# Minibinder design against a Gemmata carboxypeptidase-like regulatory domain

The target is a carboxypeptidase-like regulatory domain-containing protein from Gemmata sp. JC673.

Target sequence: MRRYPGRRYSWSMLVGLCAVAGCAPDDVPIPITGAVTFDGQPVGEGVVQFVDEKTGRGAEVRLGADGRYSAELHKGTYNVLVSPPYIEENTGGLPSTKYKKVNNIPNKYHSTATSGLSATVGPDQKVHDFALQRSGPSAPTGPKS

Starting minibinder: DDLQVAFNILRNNFGYYPYSVPYIRKRKGDTSILELYAKVKDKNGKKLDLYAVFKLKRKGDPRIFEYKLKPQ

Predicted structure:
């Protein structure tokens, strides 16, 4: 029984503690990658934002023309949004609130409150793909009268 | 650029909509620290004052950030 692990278990615990203390910082950014698609096609222009509300950490990353992104995130669970790029305007000292008009990023994905997207980042969870769907079930094409 | 990211975080994640030019303190280095005192509306249109600190990775893509928010 491992109930008498004092000599071995304690030894293993001591070794483990030394290793953790010396060389395994749990709070290191993890490189992640992924792709964003809409109707199976890459979303080639946009921004993905990750926010962990518990820790106040996140990232904002631009999509490449192939719909792919890469970022670095600490382990954790992130609320995710996908938005079009912002339109740069002369706003008199306030940042623009306008997005470029696109047809492959439904409005629901522009806010973490409505997107329904999340990502759990960890050592074994480094790829996070997001397949965007048209909002609403009314897209039932056949019976659209 | 840094203020754009901060406003996106406020608006898109917390429903805080700045409606006037905030007081801003900005520090430069390898990590930009953006400290702002903002007048915002929440998603119900209620006005409040917000103290926020954003630590933004300087330059490039992706923008790595940390934030703290204190509604007043």
């Amino acid at each position: 029984m491992r109930r008498y692990p004092g000599r071995r278990y304690s030894w293993s615990m001591l070794v483990g503690l030394c290793a953790v203390a010396g060389c395994a910082p749990d709070d290191v950014p993890i490189p992640i990658t992924g792709a964003v698609t809409f109707d199976g096609q890459p979303v080639g222009e946009g921004v993905v934002q990750f926010v962990d509300e518990k820790t106040g950490r996140g990232a904002e990353v631009r999509l490449g023309a192939d719909g792919r992104y890469s970022a670095e995130l600490h382990k954790g669970t992130y609320n995710v949004l996908v938005s079009p790029p912002y339109i740069e305007e002369n706003t008199g000292g306030l940042p623009s609130t306008k997005y470029k008009k696109v047809n492959n990023i439904p409005n629901k994905y522009h806010s973490t409150a409505t997107s329904g997207l999340s990502a759990t980042v960890g050592p074994d969870q480094k790829v996070h793909d997001f397949a965007l769907q048209r909002s609403g079930p009314s897209a039932p094409t056949g019976p659209k009268s | 650029d840094d203020l754009q990211v901060a406003f996106n975080i406020l608006r898109n994640n917390f429903g805080y909509y700045p409606y006037s030019v905030p007081y801003i303190r900005k520090r430069k280095g390898d990590t930009s620290i953006l400290e702002l005192y903002a007048k915002v509306k929440d998603k119900n249109g209620k006005k409040l004052d917000l103290y926020a600190v954003f630590k933004l990775k300087r330059k490039g893509d992706p923008r790595i950030f940390e934030y703290k928010l204190k509604p007043q």

Every structure and binding outcome here is a computer prediction, not a measurement.

## Helix 1 and strand 5

Round 1 makes V5K/N8I in the binder's helix 1. V5 grazes target E60, while N8 packs against and hydrogen-bonds to target Y86. The pair is predicted to diminish binding greatly, leaving no reliable pose. Isoleucine cannot make that side-chain bond, though either mutation could be responsible.

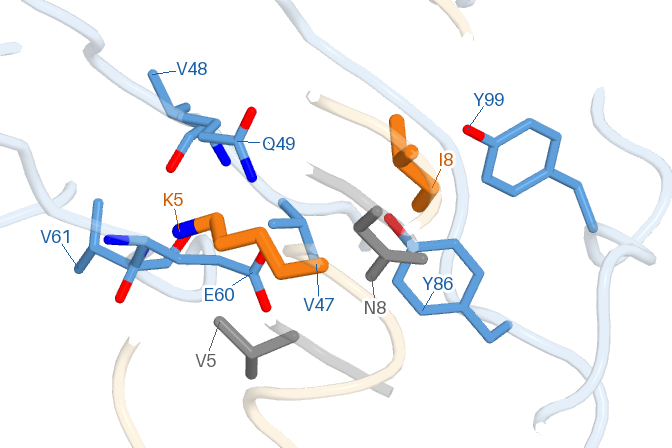
V5K/N8I overlaid on the earlier pose near target E60 and Y86, with old side chains gray, new ones orange and target residues blue. In every panel, a dashed line is a polar contact in that particular model; the description keeps to bonds found in a majority of the models.

Round 2 tries R63Y in strand 5, where R63 pairs backbone to backbone with target E60. This is predicted to boost binding, and the variant becomes the current lead. The pairing persists, binder V5 and N8 engage E60, and binder K59 gains a salt bridge to target E72. Tyrosine, which suits strands, may help indirectly by settling this one.

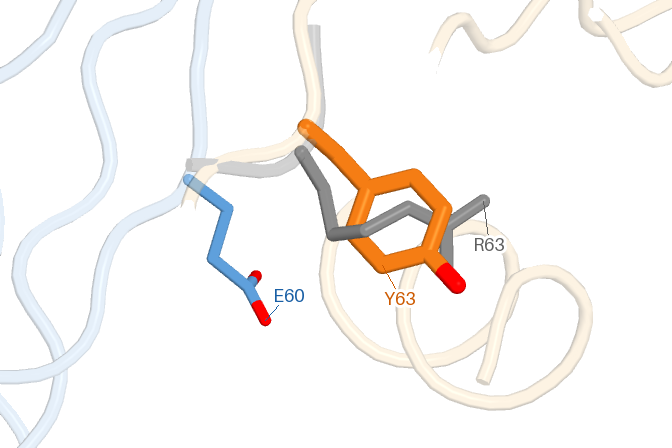
R63Y beside target E60.

Round 3 combines Q4R/D61N. Helical Q4 rests on target Y86 and P95 and hydrogen-bonds to the S96 backbone; D61, in a loop, brushes target R62. The combination is predicted to destabilize the complex. R4 trades P95 and S96 for a salt bridge to target E88, and N61 bonds to the R62 backbone. Binder K59 loses its salt bridge, but the cause of the decline is unresolved.

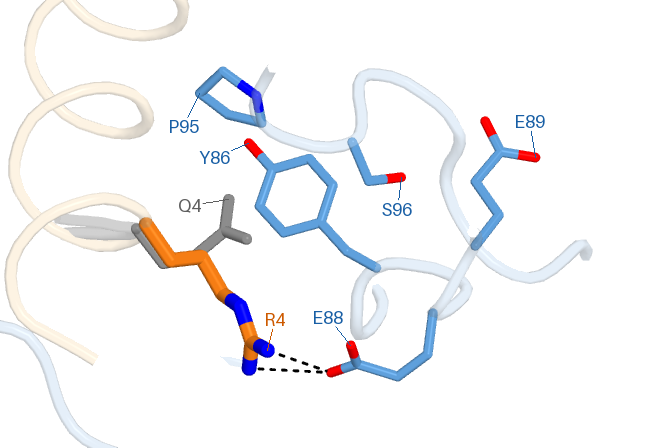
Q4R near target Y86, E88, P95 and S96.

Round 4 pairs Q4Y/Y67N. Q4 has the contacts just described, and Y67 in strand 5 packs on target V51 and G56, pairing with the G56 backbone. Together they are predicted to diminish binding sharply, and no dependable pose emerges. Losing the ring at 67 or adding bulk at 4 could explain it.

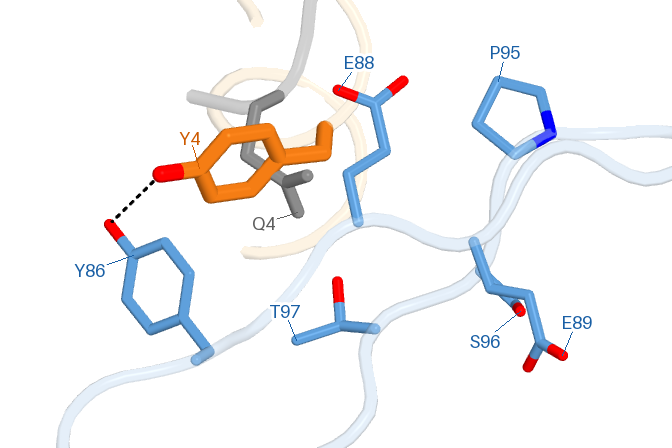
Q4Y near target Y86, P95 and S96.

Round 5 isolates D61N, at the aspartate that lightly touches target R62. It is predicted to destabilize the complex severely, with no trustworthy pose. A negative charge near that arginine may matter more than the light contact suggests, although the milder loss in round 3 implies that context matters too.

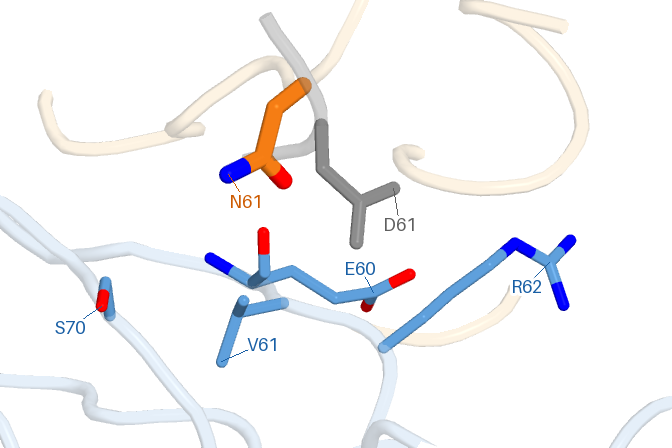
D61N overlaid on the earlier pose near target V61 and R62.

Round 6 changes strand 5 with P62L/Y67Q. P62 sits against target V61 and A71, and Y67 against V51 and G56. The result is predicted to diminish binding. L62 also reaches target E72, while Q67 keeps only the backbone pairing. Binder N8 loses its bonds to target E60 and Y86, so altered strand packing may disturb the helix.

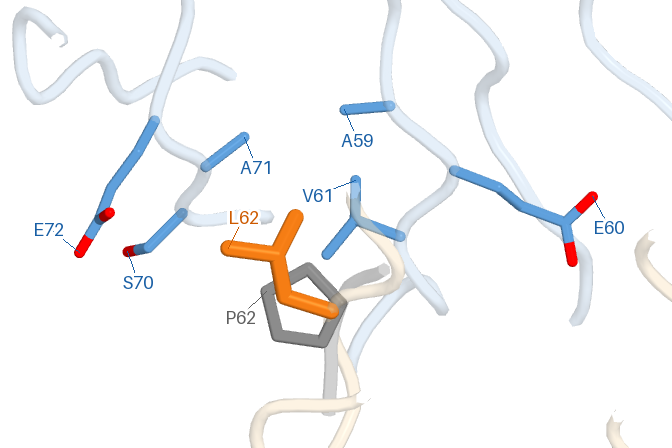
P62L near target V61, A71 and E72.

## Polar contacts along helix 1

Round 7 introduces N13M/K43Q. N13 packs on target V51 and hydrogen-bonds to T112, whereas K43, in a loop, makes no lasting contact. This is predicted to destabilize the complex greatly. M13 lies against target E53 instead, and Q43 stays out of contact. The lost T112 bond is the likelier cause, though it is not tested alone.

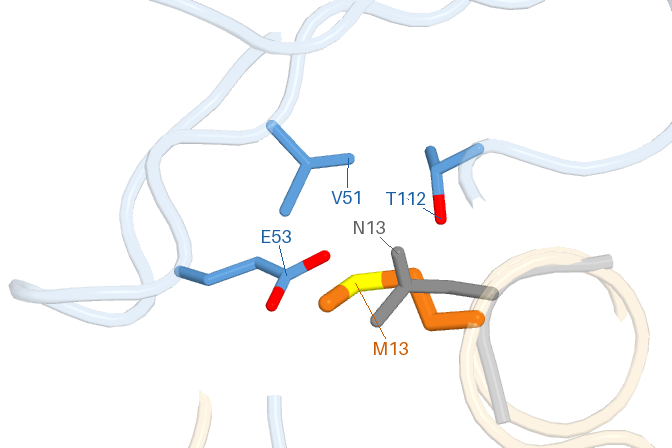
N13M near target V51, E53 and T112, with the old binder overlaid on the new pose.

Round 8 tests N8Y/N13V. N8 hydrogen-bonds to target E60 and Y86, and N13 to T112. Replacing both is predicted to diminish binding steeply. Y8 packs on its partners without hydrogen bonds, and V13 only skims target Q49 and V51. As in rounds 1 and 7, packing seems a poor substitute for a small, well-placed amide.

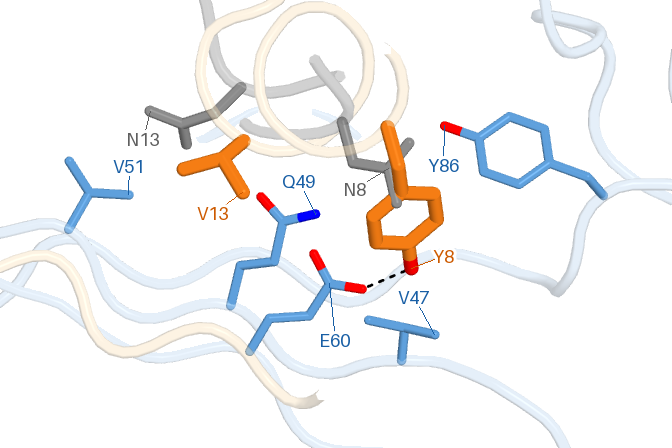
N8Y/N13V near target Q49, V51, E60 and Y86, with the old binder overlaid on the new pose.

## Strand 5 and the helix face near target P95

Round 9 makes I64Y, at a strand residue resting on target E72. It is predicted to destabilize the complex substantially. Y64 adds packing on target A59 and a bond to the E72 backbone, but the pose shifts and binder V5 and N8 lose contacts with target E60. The ring probably fits only by displacing the binder.

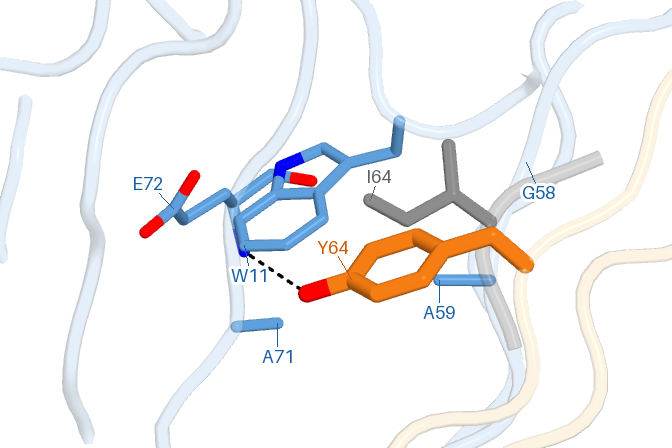
I64Y near target A59 and E72.

Round 10 tries Q4R/P62A. Q4 contacts target Y86, P95 and S96, and P62 contacts V61 and A71. The pair is predicted to stabilize the complex and is carried into the current lead. Both new residues keep the old packing, though the S96 bond lapses. Alanine may suit a strand better than proline, but neither mutation can be credited alone.

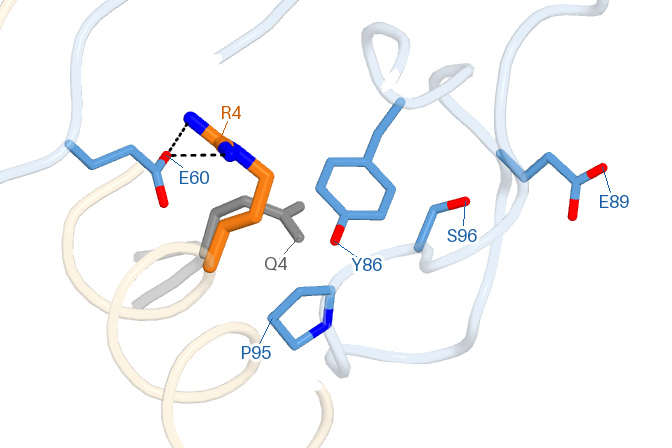
Q4R near target Y86, P95 and S96.

Round 11 applies A62P/Y63K. A62 packs on target V61 and A71, and Y63 pairs with the E60 backbone. This is predicted to diminish binding drastically, leaving no credible pose. The starting design has a pose with proline and a basic residue here, so neither feature readily explains the collapse.

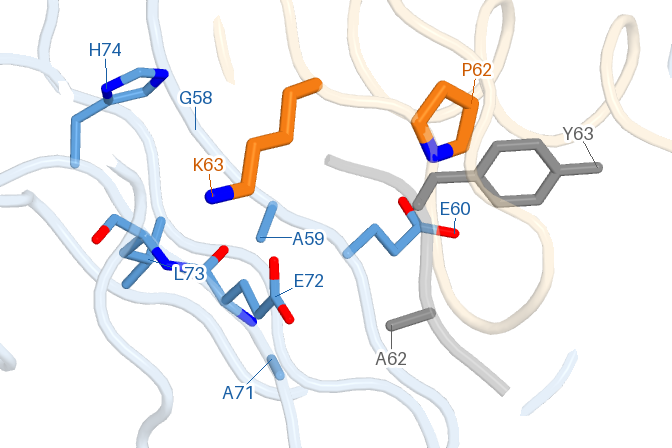
A62P/Y63K overlaid on the earlier pose near target E60, A71 and E72.

Round 12 makes F7S in helix 1, where F7 lies against target L94 and P95. The mutation is predicted to destabilize the complex heavily. S7 has no stable contact, and binder L3, N8 and N12 lose interactions too. The hydrophobic ring apparently anchors the helix on this target loop.

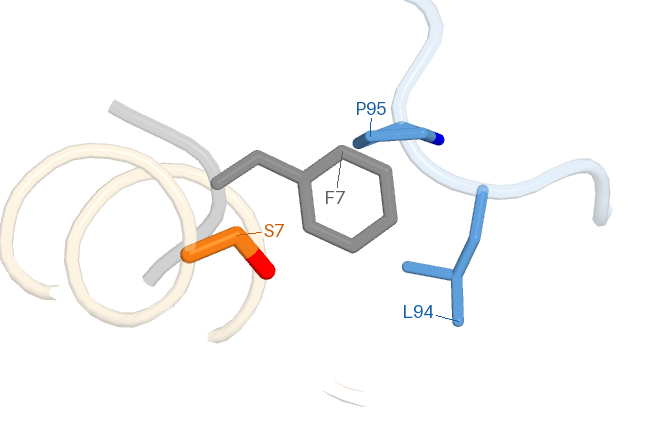
F7S beside target L94 and P95.

Round 13 tests I64L, with I64 now packing on target P29 and E72. Predicted binding is essentially unchanged, and the current lead stays. L64 keeps P29 but releases E72. Compared with round 9, this suggests room for a similarly sized aliphatic residue, though not for tyrosine.

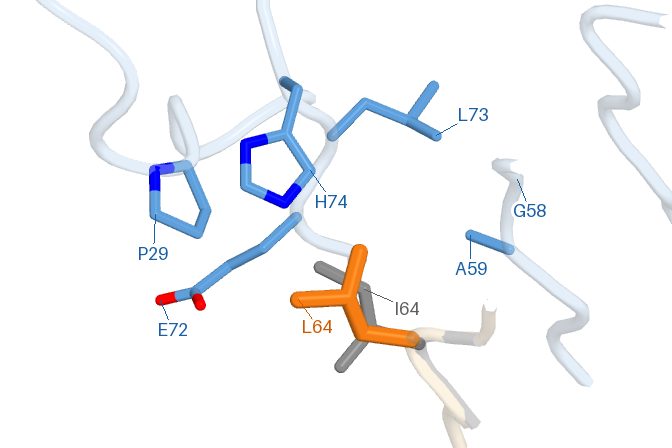
I64L near target P29 and E72.

Round 14 introduces A62K, at the alanine against target V61 and A71. It is predicted to diminish binding considerably. K62 leaves A71 and hydrogen-bonds to target S70, while binder V5 and N8 lose contacts with target E60. A long, charged side chain seems ill-suited to this nonpolar spot.

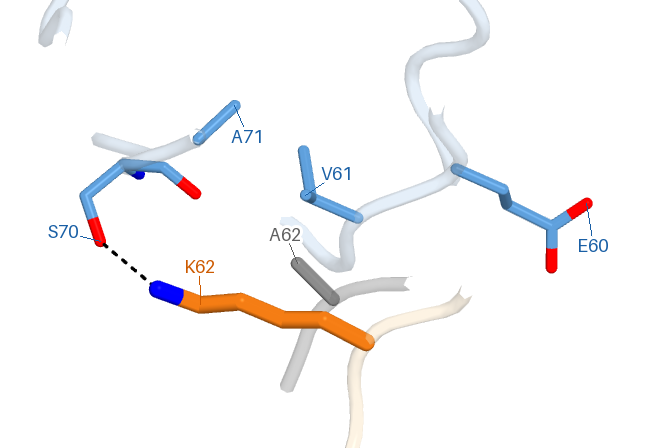
A62K near target V61, S70 and A71.

## The interface rim and the surface around target V51

Round 15 combines D1S/I9V. D1, at the N-terminus, has no persistent contact, and helical I9 grazes target Q49. The pair is predicted to boost binding and joins the current lead. S1 stays clear, and V9 skims Q49 and V51. Binder F7 gains packing on target T97, while N12 and N13 gain bonds to target Y86 and E53. The helix may seat better, but the mutated residues' own contacts explain little.

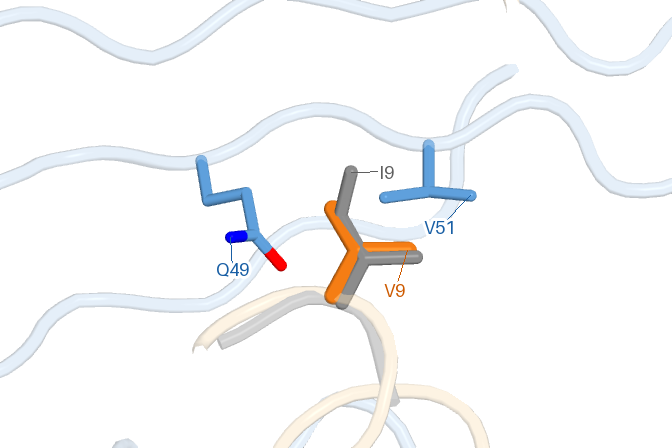
I9V beside target Q49 and V51.

Round 16 tries F14M/P18Y. F14 in helix 1 packs on target E53, and P18 in strand 1 brushes L94. Predicted stability stays about level, so the current lead is retained. M14 loses contact, while Y18 packs on target T97 and binder F7 leaves it. Gains and losses may cancel.

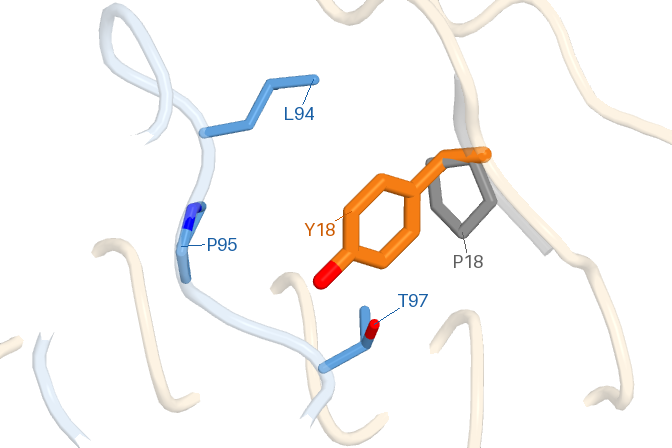
P18Y near target L94, P95 and T97, with the old binder overlaid on the new pose.

Round 17 makes F7Y/F65W. F7 packs on target P95 and T97; F65 in strand 5 packs on G58 and A59, pairing with the G58 backbone. The variant is predicted to destabilize the complex greatly. Y7 loses T97, and W65 spreads onto target Q49, V51, R57 and E60, while binder N13 loses its bond to target E53. The larger side chains may crowd the helix, with either or both responsible.

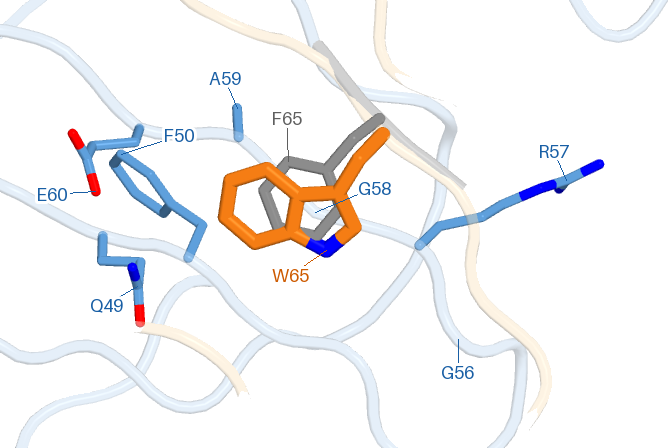
F65W near target Q49, R57, G58, A59 and E60.

## What the target wants

The best design comes from round 15 and carries D1S/Q4R/I9V/P62A/R63Y. These mutations are predicted to boost binding greatly over the start, with a confidently modelled interface.

Final minibinder: SDLRVAFNVLRNNFGYYPYSVPYIRKRKGDTSILELYAKVKDKNGKKLDLYAVFKLKRKGDAYIFEYKLKPQ

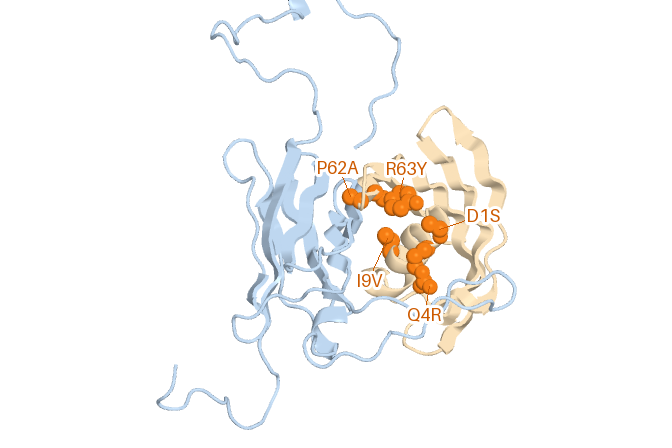
The final complex, with the target pale blue, the binder pale orange and side chains that differ from the start as orange spheres.

The predictions favor an interface carried by helix 1 and strand 5. On the helix, they favor phenylalanine at 7 against target P95 and T97. Small amides at 8, 12 and 13 hydrogen-bond to target E60, Y86, T112 and E53, and in the final model binder R4 forms a salt bridge with target E88. The support for N8, N13 and R4 comes from paired mutations, and N12 is untested.

On the strand, they favor backbone pairing from binder 63, 65 and 67 to target E60, G58 and G56. The preferred side chains are aspartate at 61 beside target R62, a small nonpolar residue at 62, tyrosine at 63, and isoleucine or leucine at 64. Phenylalanine at 65 and tyrosine at 67 also look worth keeping, though neither is changed alone.

The predictions most clearly disfavor serine at 7, asparagine at 61, lysine at 62 and tyrosine at 64, and they caution against hydrophobic replacements at 8 and 13. Extra local contacts seem of little use when they cost the helix its grip.